Scientist: The target is a transcriptional repressor: MTIDELLKQHNLRLTKPRQQVFDVLRQSAVPLTISDIAKKCKNVDRASVYRTLVTFDQLHIVSAVAIGWKSYYELAEPFIPHHHHLYCIHCQNAEPIQTPELEQLVGYLSRKHQFAVVKHHFELEGICKNCQQTKQYKK

The starting binder is: GRIDPALLREFLRMFRQLSEEQQRIIREAVRVLADGGRGDERAMRALRRSARQRGMRHIFDLLLFMFDD

Backbone model:
């Protein structure tokens, strides 16, 4: 399913701000703040970037990931594979991981409790491998 | 250094629709940011958490965006 098809399902058009925000997120290897996205868009004002992200969030085109006290945005399914993050509290890097065992557990709990899961969130906060190699953490 | 007038207008529109308690949380976030609070991560984390718990994630993110750059 393309972004244009998804927007049409909601009676929305693929405007210039929507296309540029989508393209910036699609081409990024990491989640981005609103400011990062705005800097990468060309000839799109900051208010249009903000409104686009609110619309995309409401339509579940993007997901907001909380890192520290800021929101970072990335594309949601189906535009990228389902994944979760490891957040390093030392260097503040957010590494994407795929967690098939977690998805199996979510499915099991859904059946066991007869609870239709619509959405789940899973992030781990810890110390990444590179930061563990510094003596700051081990002391 | 100037806040984008279009962002400010959007912020004010959303702010006026908030309850008094919600407005208090946003005012505190403005105060922290205005006092150079980018270095006060603990206060900003607590305020973000309070804002999310009360359904104010979008206006909180707009506020941060207005003060960025």
């Amino acid at each position: 399913m393309t972004i244009d098809e998804l927007l049409k399902q909601h009676n929305l058009r693929l405007t210039k701000p929507r296309q540029q925000v989508f393209d910036v997120l699609r081409q990024s290897a990491v989640p981005l703040t609103i400011s990062d996205i705005a800097k990468k868009c060309k000839n799109v004002d900051r208010a249009s970037v903000y409104r686009t992200l609110v619309t995309f969030d409401q339509l579940h085109i993007v997901s907001a990931v909380a890192i520290g006290w800021k929101s970072y945005y990335e594309l949601a399914e189906p535009f990228i594979p389902h994944h979760h993050h490891l957040y390093c509290i030392h260097c503040q890097n957010a590494e994407p991981i795929q967690t098939p065992e977690l998805e199996q557990l979510v499915g099991y709990l859904s059946r066991k409790h007869q609870f239709a899961v619509v959405k789940h969130h899973f992030e781990l906060e810890g110390i990444c491998k590179n930061c563990q190699q510094t003596k700051q953490y081990k002391k | 250094g100037r806040i984008d007038p279009a962002l400010l207008r959007e912020f004010l529109r959303m702010f006026r629709q908030l309850s008094e308690e919600q407005q208090r949380i946003i005012r505190e976030a403005v105060r922290v940011l205005a006092d150079g609070g980018r270095g006060d991560e603990r206060a900003m984390r607590a305020l973000r958490r309070s804002a999310r718990q009360r359904g104010m994630r979008h206006i909180f993110d707009l506020l941060l965006f207005m003060f960025d750059d």

Colleague: All structures and binding effects here are predictions and may be mistaken.

Scientist: The first round changes the binder's Asp4 to Phe, Leu7 to Asn and Arg48 to Lys. What happens?

Colleague: That is predicted to impair binding severely, leaving no reliable binding arrangement. Leu7, in helix 1, originally rests against the target's Arg46 and Ala47, while Arg48, in helix 3, hydrogen-bonds to the target's Trp69 backbone and Ser71. Polar Asn and shorter Lys may not replace them, but the cause is unresolved.

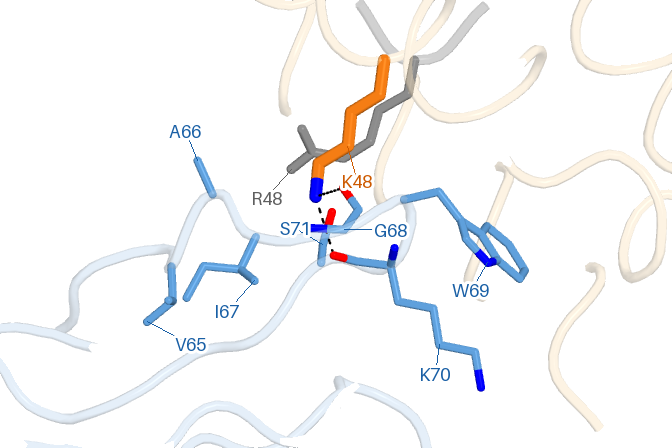
Arg48 to Lys near the target's Ala66, Trp69 and Ser71, with the old side chain gray, the new orange and target residues blue. These views use one predicted model apiece and draw its polar contacts as dashes; the description keeps to bonds found in a majority of the models.

Scientist: What about Arg57 to Met, Asp68 to Glu and Asp69 to Gln?

Colleague: Predicted binding is about the same, so the start remains the running best. In helix 4, Met57 gives up a salt bridge to the target's Asp57. In the binder's tail, the longer Glu68 gains one to the target's Lys70, perhaps compensating, while Gln69 stays peripheral.

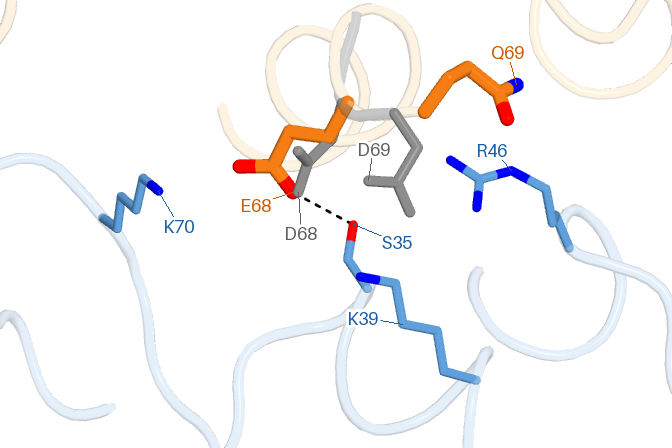
Asp68 to Glu and Asp69 to Gln, with the target's Ser35, Lys39, Arg46 and Lys70.

Scientist: And Met44 to Val, Arg48 to Phe and Phe65 to Tyr?

Colleague: Expected binding hardly changes, and these are not kept. Val44 and Phe48 still touch the target's Trp69, though Arg48's hydrogen bonds are gone. Tyr65, in helix 4, occupies Phe's site among the target's Ile34, Ser35, Ala38, Arg46 and Tyr50, adding a hydrogen bond to the Arg46 backbone. Either ring seems to fit.

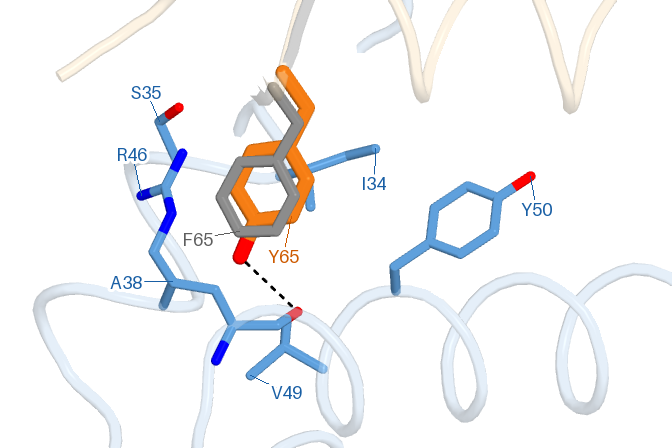
Phe65 to Tyr among the target's Ile34, Ser35, Ala38, Arg46 and Tyr50.

Scientist: Next come Glu41 to Met, Arg45 to Gln and Leu62 to Ile.

Colleague: That is a much poorer predicted binder. Met41 and Gln45 still meet the target's Trp69, and Ile62 its Tyr50. Position 45 loses touch with the target's Gly68, but that hardly explains so large a drop.

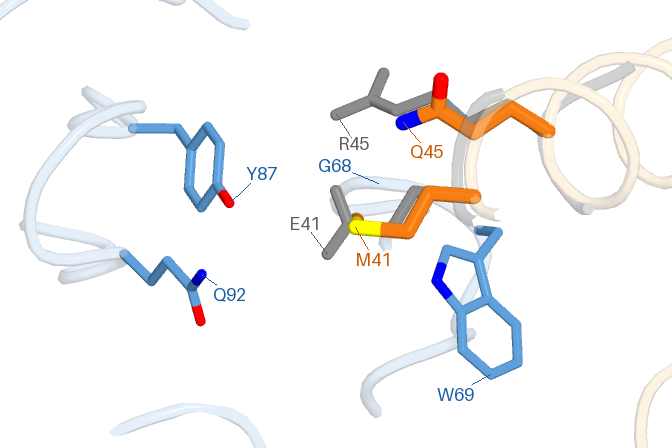
Arg45 to Gln and Glu41 to Met near the target's Gly68 and Trp69.

Scientist: How do Glu41 to Ile and Phe65 to Gln fare?

Colleague: They are expected to give a far weaker binder, with no dependable placement on the target. Replacing Phe65's broad nonpolar ring with a flexible amide plausibly costs packing, though the change beside the target's Trp69 at position 41 may contribute.

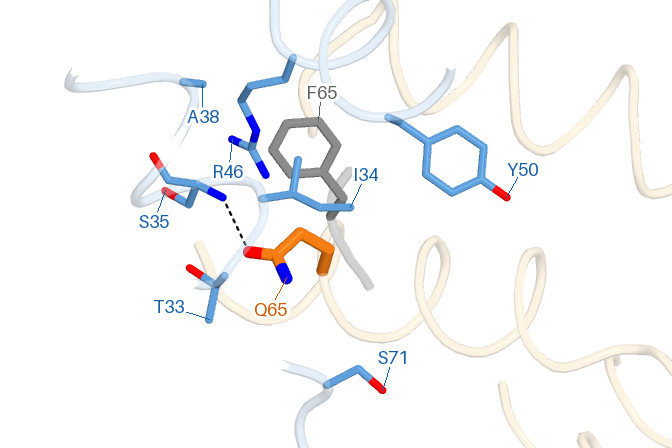
Phe65 to Gln, with the target's Ile34, Ala38, Arg46 and Tyr50.

Scientist: Suppose we take Glu41 to Asp, Arg48 to Tyr and Phe65 to Ala.

Colleague: The combination is predicted to impair binding greatly. Asp41 hydrogen-bonds to the target's Trp69, and Tyr48 keeps a hydrogen bond to its Ser71. But tiny Ala65 retains only the target's Ile34 and a backbone hydrogen bond to Arg46. The vacated ring site is the likeliest cost.

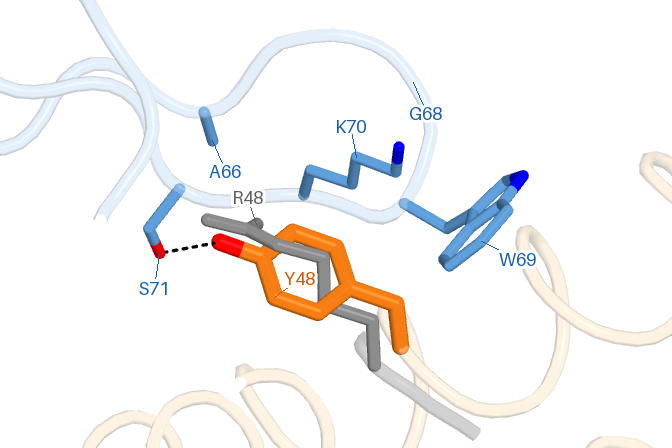
Arg48 to Tyr beside the target's Ala66, Trp69, Lys70 and Ser71.

Scientist: What do Met56 to Ile and His58 to Met do?

Colleague: They make a better predicted binder, which becomes the running best. In helix 4, His58 touches the target's Val54 and hydrogen-bonds to its Asp57. Met58 trades that bond for wider packing across the target's Tyr50, Leu53, Val54, Asp57 and Tyr73, and the binder's Arg57 gains a hydrogen bond to Tyr73. A flexible nonpolar chain probably suits this largely hydrophobic patch. Position 56 makes no lasting target contact either way, though Ile could help indirectly.

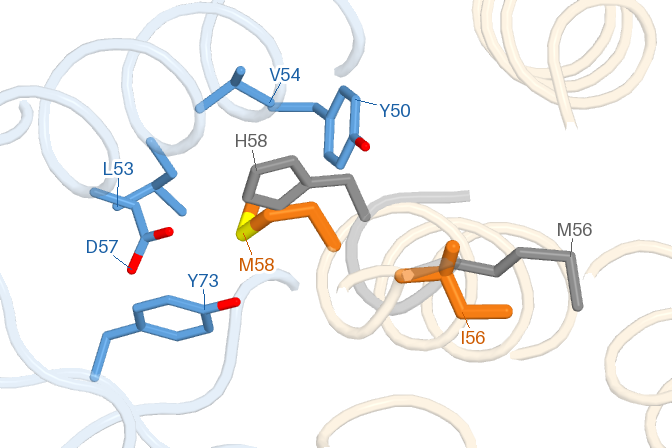
His58 to Met and Met56 to Ile, with the target's Tyr50, Leu53, Val54, Asp57 and Tyr73.

Scientist: On that design, what about Arg54 to Gln and Phe65 to Ala?

Colleague: Expect a much weaker binder. Position 54 has no stable target contact before or after, whereas Ala65 reaches only the target's Ile34, losing even the backbone hydrogen bond to Arg46. That points again to the missing ring.

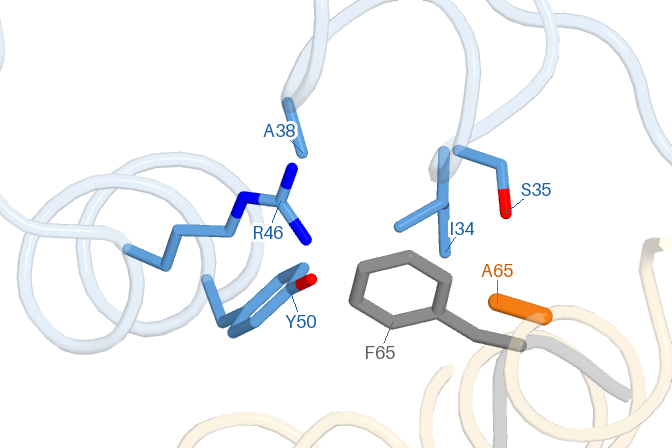
Phe65 to Ala among the target's Ile34, Ser35, Ala38, Arg46 and Tyr50.

Scientist: And Leu62 to Tyr with Leu64 to Tyr?

Colleague: The pair is predicted to impair binding. Tyr62 still meets the target's Tyr50, and Tyr64 its Trp69 and Lys70. However, the binder's Phe65 loses contact with Tyr50, and its Arg57 with the target's Ala64. The larger rings may nudge helix 4 out of place.

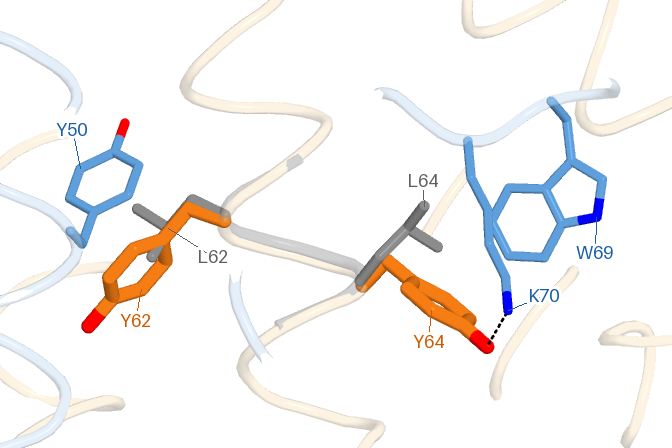
Leu64 to Tyr and Leu62 to Tyr beside the target's Tyr50, Trp69 and Lys70.

Scientist: Then Glu10 to Asp, Arg45 to Thr and Leu62 to Val?

Colleague: This is a far poorer predicted binder, although Asp10 gains a salt bridge to the target's Arg51 and a hydrogen bond to its Tyr50. Short Thr45 only grazes the target's Gly68 and Trp69. Val62 still touches Tyr50, but the binder's Met58 loses its backbone hydrogen bond there, and Leu7 shifts away from the target's Arg46 and Ala47. Shortening these side chains may unsettle the fit.

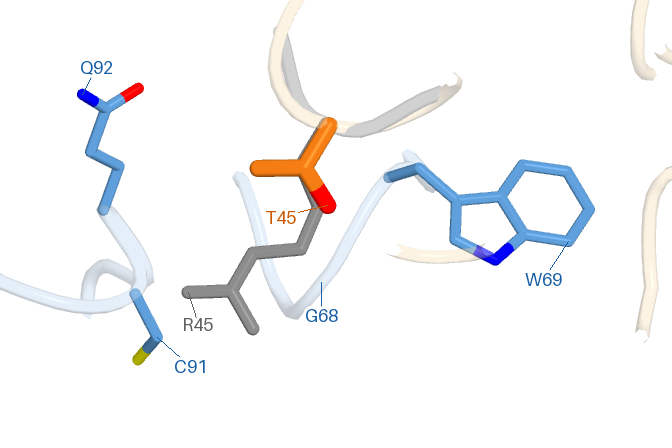
Arg45 to Thr near the target's Gly68 and Trp69, with the old binder laid onto the new pose.

Scientist: How about Glu10 to Met, Arg48 to Phe and Leu64 to Val?

Colleague: Together they are predicted to improve binding, and all join the running best. Glu10 touches the target's Arg51, while Met10 also covers its Ala47 and Tyr50. Phe48 gives up the hydrogen bond to the target's Ser71 but lies against Ala66, Trp69, Lys70 and Ser71. Val64 keeps Leu's partners. Elsewhere, the binder's Leu33 reaches Trp69 and its Asp68 forms a salt bridge with Lys70. Broader nonpolar contact may explain the gain, but Phe48 also appeared in a neutral round, so no single mutation earns the credit.

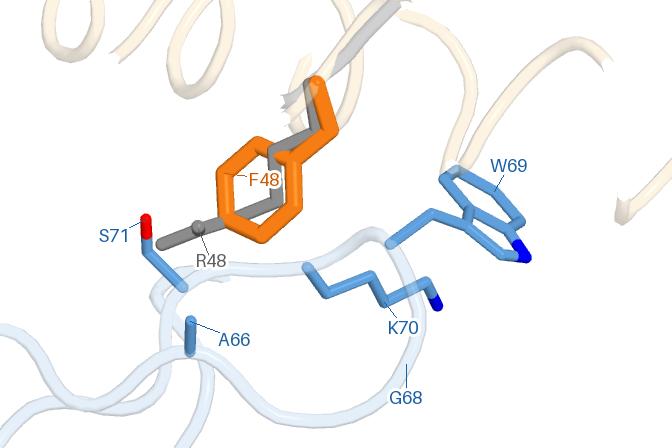
Arg48 to Phe by the target's Ala66, Trp69, Lys70 and Ser71, with the old binder laid onto the new pose.

Scientist: From there, what do Arg57 to Met and Leu62 to Tyr give?

Colleague: A much weaker binder is expected. Met57 loses the salt bridge to the target's Asp57, the hydrogen bond to its Tyr73 and the contact with its Ala64. Tyr62 stays against the target's Tyr50. Since Met57 was tolerated earlier alongside Glu68, either its cost depends on context or Tyr62 does the damage.

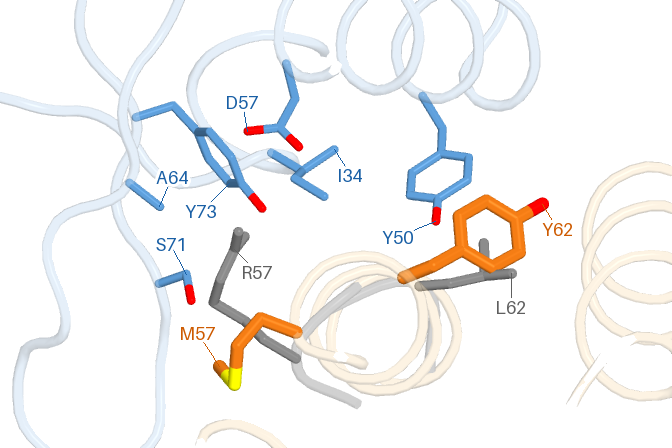
Arg57 to Met and Leu62 to Tyr, with the target's Tyr50, Asp57, Ala64 and Tyr73.

Scientist: What follows from Asp61 to Tyr, Phe65 to Tyr and Asp69 to Gln?

Colleague: They are predicted to impair binding sharply, and no convincing complex emerges. Tyr65 and Gln69 each appeared in neutral rounds, so suspicion falls on position 61. Asp there hydrogen-bonds to the target's Ser71 and Tyr73, an arrangement a bulky ring probably cannot reproduce.

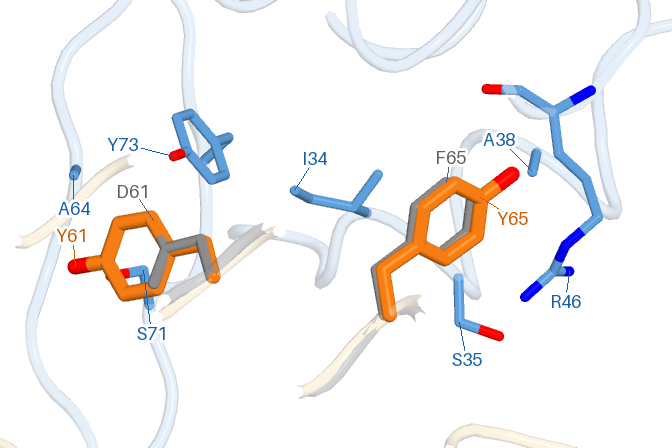
Phe65 to Tyr and Asp61 to Tyr near the target's Ile34, Arg46, Ser71 and Tyr73, with the variant laid onto the earlier design's pose.

Scientist: And Phe60 to Ile, Asp61 to Glu and Phe65 to Asp?

Colleague: That makes a far poorer predicted binder, with its position on the target uncertain. Phe60 only brushes the target's Trp69 beforehand. Glu61 keeps the charge but may be too long for Asp's hydrogen bonds, while Asp65 puts a charge where a nonpolar ring sat. Their effects cannot be separated.

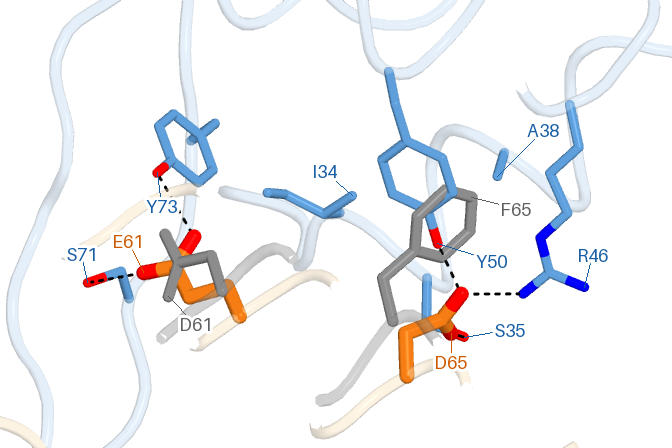
Phe65 to Asp and Asp61 to Glu, with the target's Ile34, Tyr50, Ser71 and Tyr73.

Scientist: What about Ala6 to Gly and Met58 to Arg?

Colleague: Predicted binding is essentially unchanged, and the running best stands. Gly6 loses only a glancing contact with the target's Ala47. Arg58 gives up packing against the target's Tyr50 but keeps Val54 and forms a salt bridge with its Asp57, apparently an even exchange.

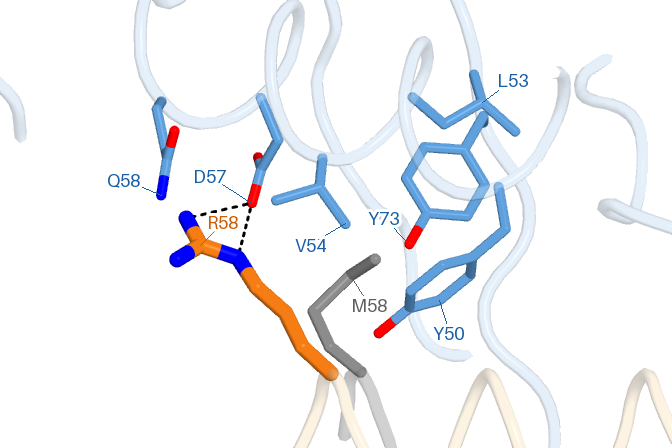
Met58 to Arg beside the target's Tyr50, Val54 and Asp57.

Scientist: And Leu7 to Trp with Phe65 to Asn?

Colleague: This is expected to be a much weaker binder. Trp7 meets the target's Tyr50 instead of its Arg46 and Ala47. Asn65 hydrogen-bonds to the target's Ser35 backbone but no longer reaches Ala38, Arg46 or Tyr50. A small polar group seems a poor substitute for the ring, though Trp7 may share the blame.

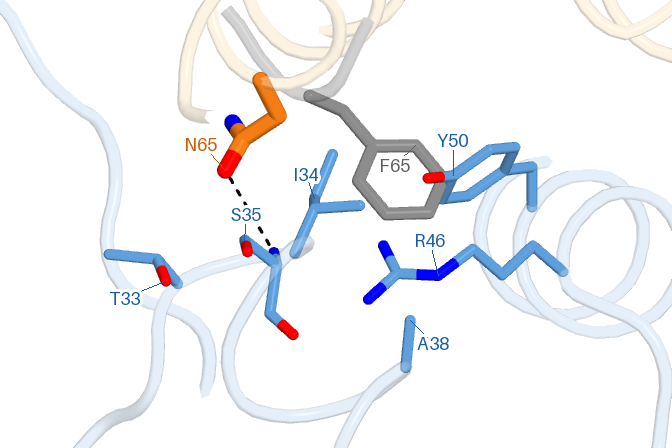
Phe65 to Asn among the target's Ile34, Ser35, Ala38, Arg46 and Tyr50.

Scientist: Which design comes out best overall?

Colleague: The one carrying Glu10 to Met, Arg48 to Phe, Met56 to Ile, His58 to Met and Leu64 to Val. It is a far better predicted binder than the start, with a confidently modelled interface: GRIDPALLRMFLRMFRQLSEEQQRIIREAVRVLADGGRGDERAMRALFRSARQRGIRMIFDLLVFMFDD

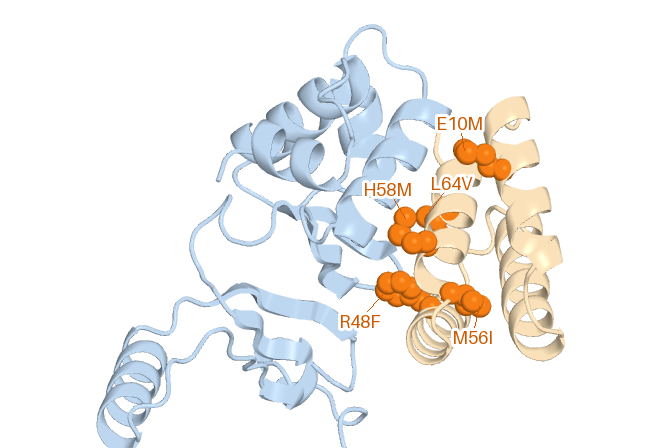
The final complex, with the target pale blue, the binder pale orange and side chains that differ from the start as orange spheres.

Scientist: So what does this target want from a binder?

Colleague: The predictions favor an aromatic ring at binder position 65, between the target's Ile34, Ala38, Arg46 and Tyr50. They favor nonpolar cover along the target's helix from Arg46 to Val54, supplied by Leu7, Met10, Met58 and Leu62, although Arg also serves at 58. Around the target's Trp69, they favor Phe48 and a compact Val64, with the long side chains of Glu41 and Arg45 alongside.

The polar partners in the best design are the binder's Asp61 for the target's Ser71 and Tyr73, Arg57 for the target's Asp57, and Asp68 for the target's Lys70.

The predictions argue against small or nonaromatic polar residues at 65, and against replacing Leu7, Glu41, Arg45, Asp61 or Leu62. Those mutations always came with others, so the individual warnings are tentative. They also suggest that a new hydrogen bond or salt bridge is no reason to accept a looser overall fit.